# Reading a minibinder's interface with a Kineococcus GAF domain

The binder covered a mostly helical surface of a GAF domain-containing protein from Kineococcus, where alanine, valine and leucine side chains lie among charged and polar ones. The 94-residue minibinder met this surface mainly with its strands.

Target: MPAAPAHRDEPRRLASLHELDVDATSADVELRALATDAARALGMPAALISMVDGDRQWFAARRGLGGVIGYDVAQTPREVSFCAHVVAAEHAIAVPDATHDQRFADNALVTGPEHLRAYAGAPILDGDGLPLGALCVLDREPRDLDETALAVLGELAASVSEVLRRHRSPRGGATGGPDRRA

Starting binder: NEIPKEELERMGKRLLFVYFNGVLIKVKLEPEDGKVLAPLKIKVKGKKEPKYKDLILNTVDQDKIAKEVIKEVKKELGIKKVKGVKIYKTGPNN

Folding the sequences together gives this model.
């Protein structure tokens, strides 16, 4: 099963990711609203704001994940992340049916009981254009995800990026993920 | 007439996306004083500065709002025939 390759400038990307300060109450509210907007606009049962760290992806916001994969979690190993592929590619990805996509057909979330099928993700960028993660939508059912749907997702991902830019620590936050809290 | 307060409160602030003729318009709908304010940022091909237009609407019906957005953007961009309309709503199916 081929995991996504590391980003072409992974050390700089990770340094930027680790400057985020997502524990502010207003950031959490805005991010949840944007994830909800993505799911509703695209008619998808779940949406995530996934931050792709060195060995895991962690969710700055999630909506409806339990209904799609059968359980609710704040993070997964990076190896199963679809959003890690968005980070590596630096552009939006649509996967109407993961069982028919060579990048994902052998992914544990697809072959296992999670039964993931449809995915679309758009990159979340820092102020220098480095991808930190993705805003994505998910389904257990195959979905017709066209370029217009990806454009809408891209606009919402740009709003996520703007929220995150407002919530950075200039001194480089040591913890950027939910492990300080779960 | 003015939109009832209850309808404006149910709508709240929300996003509406309108696509036609290769153009995607993101609209932040805002309830204001019995009306719906729909500020538009219209990117004009070949120009650095966008055009800004504020629509003031007497409805919360997002399909009617989308039609007014298309009418204004069509005028500003000189589009003669509207094709390929798609509307993406972030509510009221909350």
């Amino acid at each position: 099963m081929p995991a996504a390759p590391a980003h072409r400038d992974e050390p700089r990307r990770l340094a930027s990711l680790h400057e985020l300060d997502v524990d502010a109450t207003s950031a959490d509210v805005e991010l949840r609203a944007l994830a909800t907007d993505a799911a509703r606009a695209l008619g998808m049962p779940a949406a995530l704001i996934s931050m792709v760290d060195g060995d895991r992806q962690w969710f700055a916001a999630r909506r409806g994940l339990g209904g799609v994969i059968g359980y609710d979690v704040a993070q997964t190993p990076r190896e199963v992340s679809f959003c890690a592929h968005v980070v590596a590619a630096e552009h939006a990805i649509a996967v109407p049916d993961a069982t028919h996509d060579q990048r994902f057909a052998d992914n544990a979330l697809v072959t296992g009981p999670e039964h993931l099928r449809a995915y679309a993700g758009a990159p979340i960028l820092d102020g220098d254009g480095l991808p930190l993660g993705a805003l994505c939508v998910l389904d257990r059912e195959p979905r017709d995800l066209d370029e217009t749907a990806l454009a809408v997702l891209g606009e919402l991902a740009a709003s996520v990026s703007e929220v995150l830019r407002r919530h950075r620590s200039p001194r480089g936050g040591a913890t950027g993920g939910p492990d300080r809290r779960a | 007439n003015e939109i009832p307060k209850e309808e404006l409160e149910r709508m709240g602030k929300r996003l509406l996306f309108v696509y036609f003729n290769g153009v995607l318009i993101k609209v932040k709908l805002e309830p204001e004083d019995g009306k719906v304010l729909a500020p538009l940022k219209i990117k004009v091909k070949g120009k650095k500065e966008p055009k800004y237009k504020d629509l003031i609407l007497n409805t919360v019906d997002q399909d009617k709002i989308a039609k007014e957005v298309i009418k204004e953007v069509k005028k500003e961009l000189g589009i003669k025939k509207v094709k390929g309309v798609k509307i993406y709503k972030t509510g009221p199916n909350n």

Every structure and binding outcome here was computed, and none was measured. Each step mutated the running best, initially the starting binder, and was compared with it.

## 1. L24M/K26D

On strand 2, binder L24 rested against target A151 and V152, while K26 hydrogen-bonded to target S159. The binder bearing L24M/K26D was predicted to fall far short of the running best. No reliable pose emerged. Aspartate may have been repelled by target E155, though methionine could share the blame.

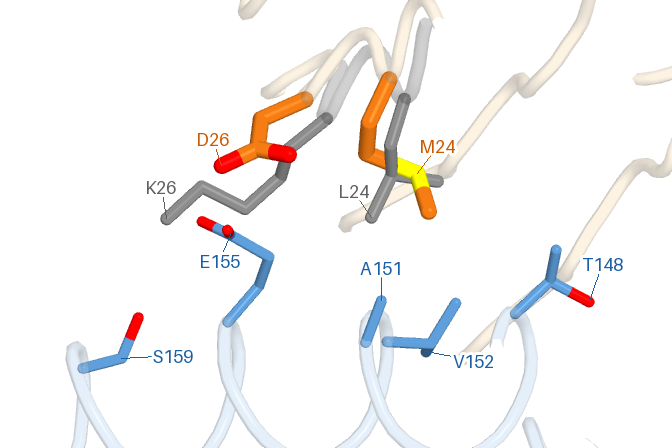
L24M/K26D near target A151, V152, E155 and S159, with old side chains gray, new ones orange and target residues blue. Here and below, any dashes link polar atoms that lie close in one sampled model; the text goes by what most predictions agree on, which may be fewer bonds.

## 2. L15H/F17E

On strand 1, binder L15 grazed target D37 and L156, and F17 lay against target V152, E155 and L156. L15H/F17E left a much weaker predicted binder, with no dependable placement. Putting a charge on a greasy patch beside a glutamate was plausibly costly, although F17E was not tested alone.

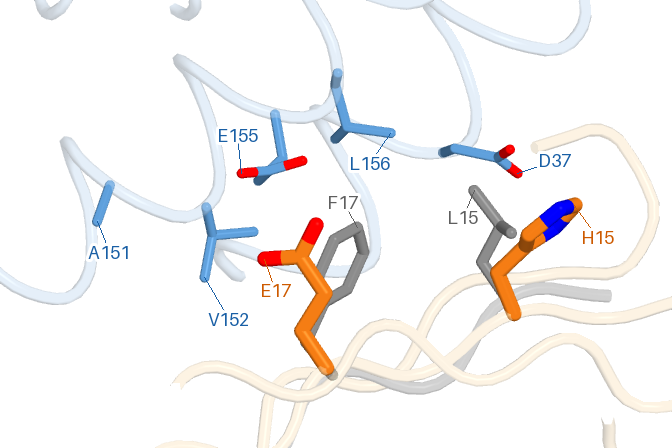
L15H/F17E laid onto the earlier pose, near target D37, V152, E155 and L156.

## 3. Q62M/K64E

Binder Q62 and K64, on helix 2, made no steady target contact. The model suggested that Q62M/K64E enhanced recognition, and it became the running best. The new residues also lacked steady contacts, but salt bridges appeared from binder K41 and K43 to target E155, and from K45 to target E147. The effect was presumably indirect, and neither mutation could be singled out.

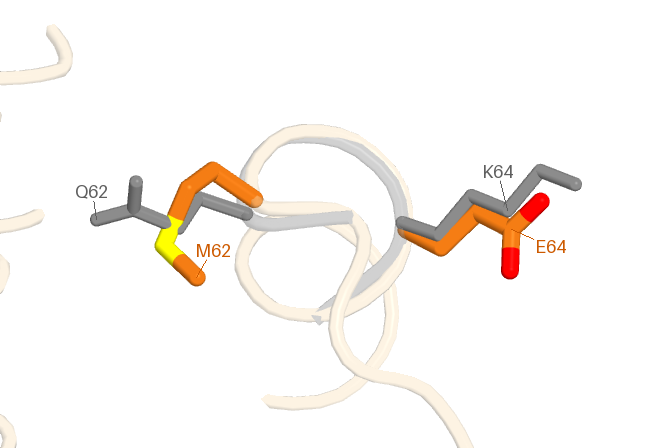
Q62M/K64E, with no target residue close enough to draw.

## 4. Y19E

Binder Y19, on strand 1, leaned on target T148. The Y19E variant's predicted engagement faded sharply. Glutamate still touched T148, but probably covered it less well than a ring, while bringing negative charge to an acidic region.

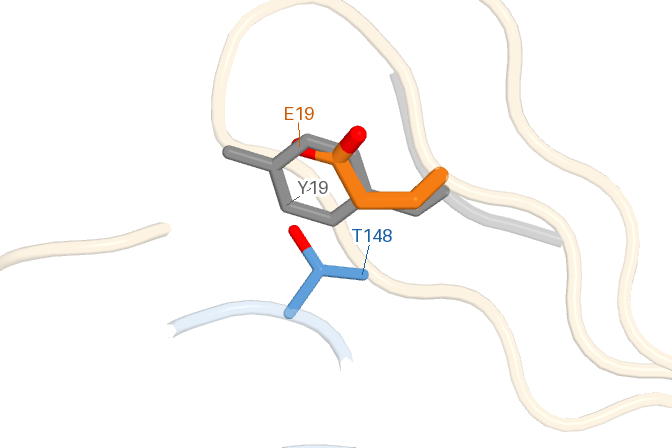
Y19E beside target T148.

## 5. K43Y

Binder K43, on strand 3, lay against target E155 and formed a salt bridge with it. With K43Y present, the modelled hold loosened greatly. Tyrosine hydrogen-bonded to and packed against E155, which gained a bridge to binder K26. However, the binder's K41 and K45 bridges vanished, as did L24's contact with target V152, suggesting that the ring unsettled the wider interface.

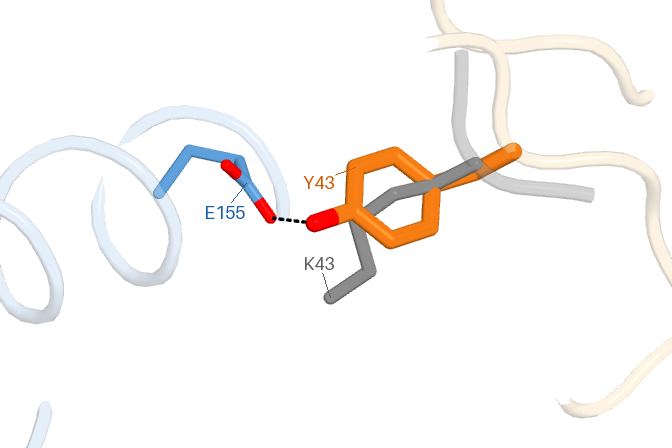
K43Y beside target E155.

## 6. D33N

Binder D33 sat in a loop without steady target contact. The binder bearing D33N was predicted to perform like the running best, which stayed unchanged. Asparagine found no lasting partner either, so this charge apparently mattered little.

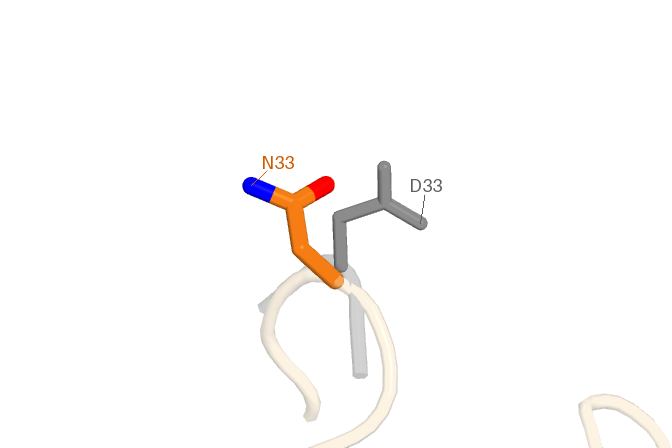
D33N, with no target residue within drawing range.

## 7. L24A/K26Y

Binder L24 covered target A151 and V152, and K26 reached target S159. L24A/K26Y left the binder far weaker in prediction, without a trustworthy pose. Alanine offers less hydrophobic surface and tyrosine lacks lysine's charge, so either could have been responsible.

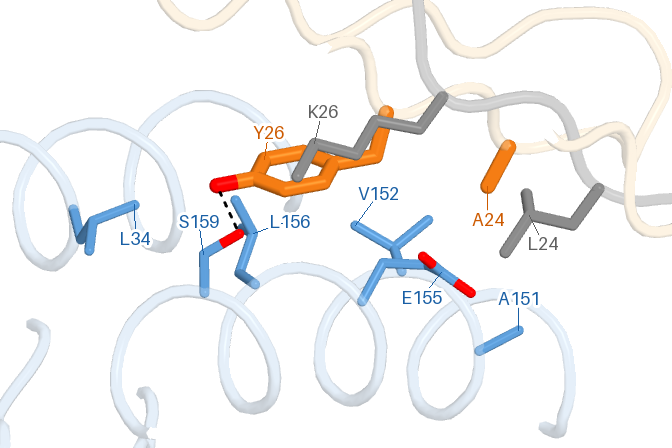
L24A/K26Y near target A151, V152, E155 and S159.

## 8. F17M/K89A

Binder F17 contacted target V152, E155 and L156, while K89, on strand 5, shared a backbone-to-backbone hydrogen bond with target A41. The model suggested that F17M/K89A severely hindered recognition, and the pose became uncertain. Flexible methionine may substitute poorly for a flat ring, but K89A could also have contributed.

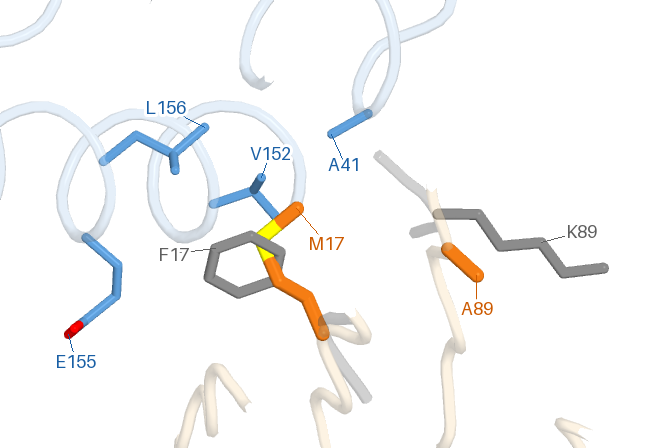
F17M/K89A near target A41, V152, E155 and L156.

## 9. T90S

Binder T90, in a loop, nestled against target D37. The T90S variant's computed engagement dropped steeply. Serine kept that contact and even added a hydrogen bond to D37, so the contacts did not explain the loss. Threonine's extra methyl may improve the fit or restrain the loop.

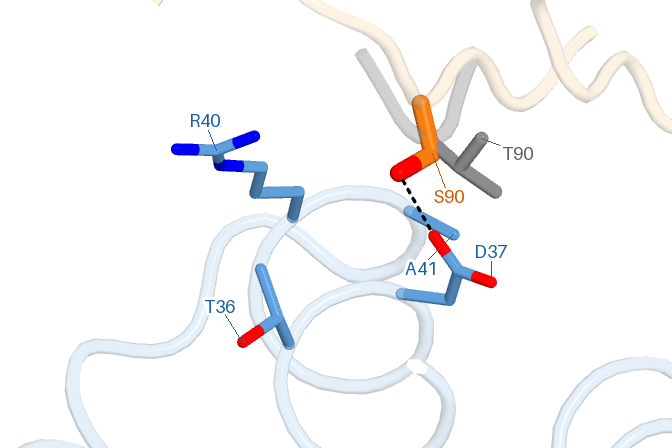
T90S near target D37, R40 and A41.

## 10. T90D

Binder T90, resting on target D37, next became aspartate. With T90D present, the hold was expected to slacken greatly, and no convincing pose was found. Repulsion from D37 may have compounded the loss of threonine's shape.

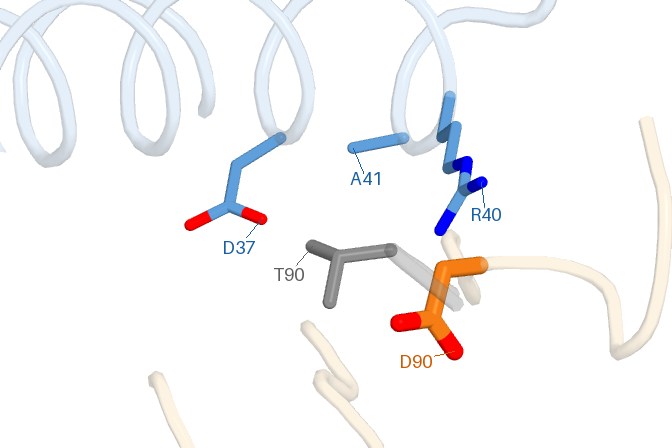
T90D near target D37, R40 and A41.

## 11. T90N

Asparagine then replaced binder T90 against target D37. The binder bearing T90N badly underperformed the running best in prediction and could not be placed reliably. Since neutral replacements also suffered, threonine's compact, branched shape seemed more important than charge alone.

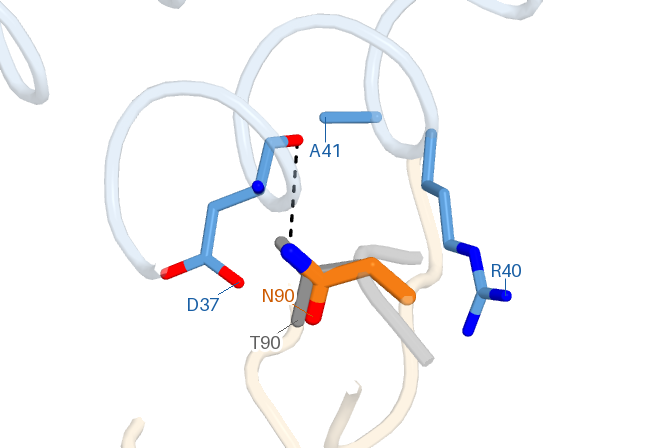
T90N near target D37, R40 and A41.

## 12. K41I/K86H

Binder K41, on strand 3, paired with target E155, while K86, on strand 5, bridged to target D146 and touched T148. K41I/K86H left a far weaker predicted binder. Isoleucine met target R181 instead, and histidine only brushed D146 and T148. Binder Y88 gained a hydrogen bond to target T148, but L24 lost target V152. Losing the charge pairs probably hurt, though their separate costs were unknown.

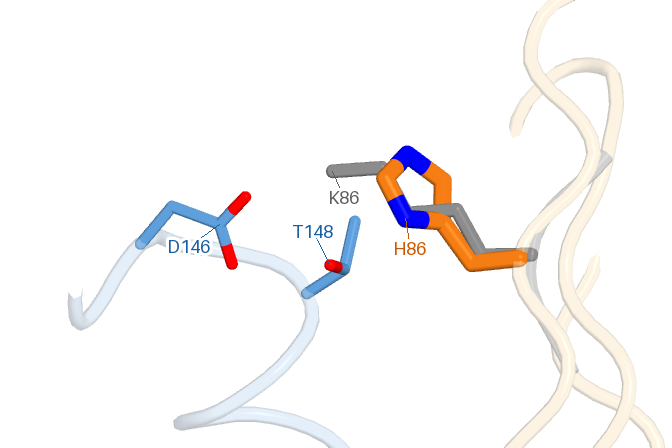
The K86H mutation near target D146 and T148.

## 13. K45H

Binder K45, in a loop, formed a salt bridge with target E147. The model suggested that K45H improved recognition, and it was carried forward with Q62M/K64E. Histidine made no steady target contact, leaving the gain unexplained. The bridge was apparently dispensable, perhaps because exposed charge pairs compete with water.

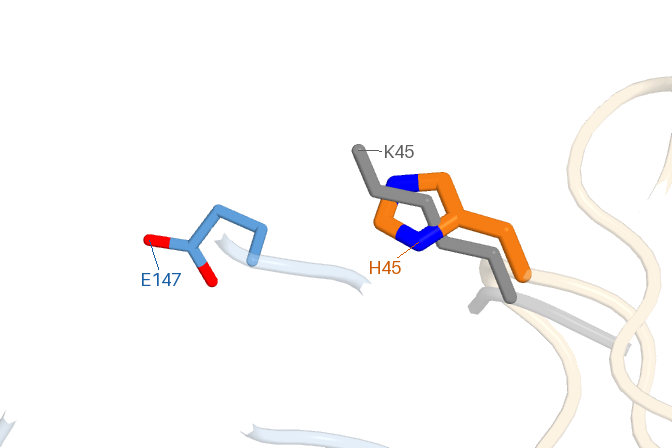
K45H near target E147.

## 14. L15R/G91K

Binder L15 skimmed target D37 and L156, and loop residue G91 lightly touched target R40. The L15R/G91K variant's predicted engagement fell dramatically. Arginine gained a salt bridge to D37, while lysine only grazed R40. Lost glycine flexibility, repulsion from R40 or arginine's bulk might have outweighed the bridge.

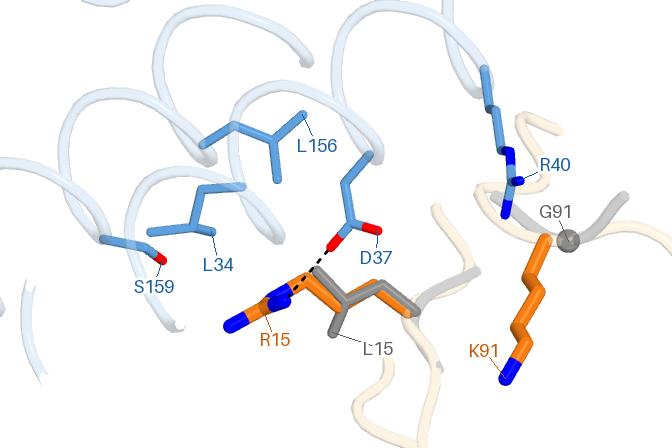
L15R/G91K near target D37, R40 and L156.

## 15. Y88W

Binder Y88, on strand 5, sat against target A41, L42, T148 and V152. With Y88W present, the modelled hold became far looser, and no credible pose remained. Tryptophan was probably too bulky for this niche between helices.

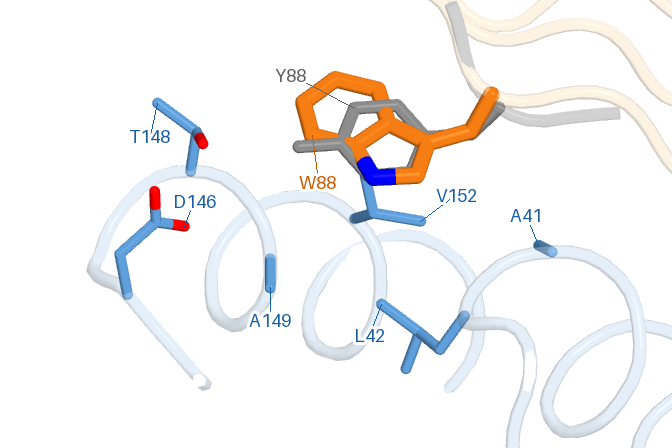
Y88W among target A41, L42, T148 and V152.

## 16. K89L

Binder K89 hydrogen-bonded to target A41, backbone to backbone. The binder bearing K89L was predicted to trail the running best by far. The bond disappeared, and leucine merely skirted target R40 and A41. Side chains can influence backbone position, so lysine may have helped align the strand.

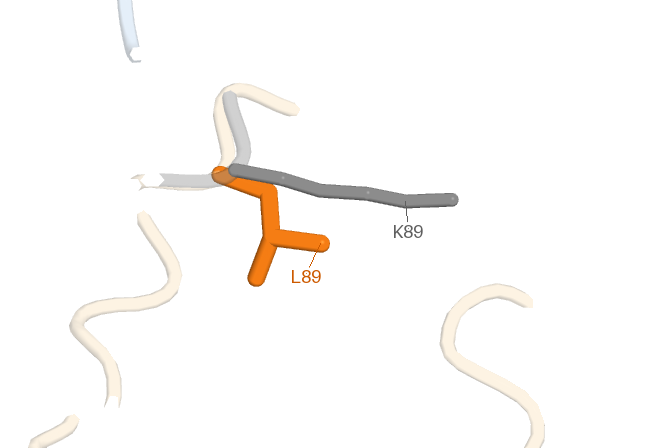
K89L, with no target residue near enough to draw.

## 17. F17Y/P92Q

Binder F17 lay on target V152, E155 and L156, while loop residue P92 just reached target R40. F17Y/P92Q left a much poorer predicted binder with an unresolved pose. Tyrosine's hydroxyl may have fitted badly, or removing proline may have loosened the loop.

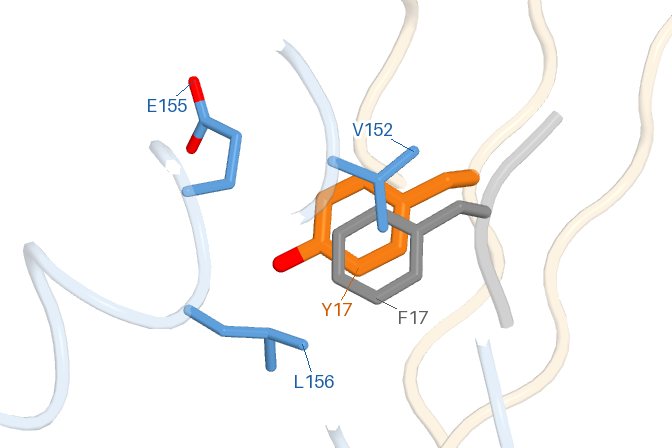
The F17Y mutation near target V152, E155 and L156.

## What the target wants

The best design carried Q62M/K64E/K45H. It was predicted to bind far better than the starting binder, with a confidently modelled interface.

Final binder: NEIPKEELERMGKRLLFVYFNGVLIKVKLEPEDGKVLAPLKIKVHGKKEPKYKDLILNTVDMDEIAKEVIKEVKKELGIKKVKGVKIYKTGPNN

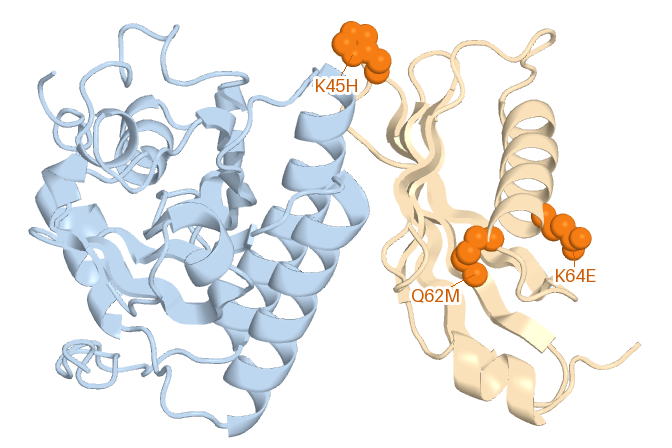
The final complex, with the target pale blue, the binder pale orange and side chains that differ from the start as orange spheres.

The predictions favored a close-fitting hydrophobic center: binder F17 on target V152 and L156, L24 on A151 and V152, Y19 on T148, and Y88 among A41, L42, T148 and V152. That suggests aromatic rings at binder positions 17, 19 and 88 and a medium aliphatic chain at 24, although F17 and L24 were only mutated alongside other residues.

Around that center, the predictions favored lysines facing acidic or polar partners: binder K41 and K43 toward target E155, K86 toward D146, and K26 toward S159. They also favored keeping binder K89, with its backbone bond to target A41, and T90 against target D37.

The models argued against acidic residues on the contact face, a larger ring at binder position 88, and even conservative replacement of T90. A new hydrogen bond or salt bridge did not guarantee improvement. The predicted gains came from positions that ended without steady target contact, while the central packing stayed intact.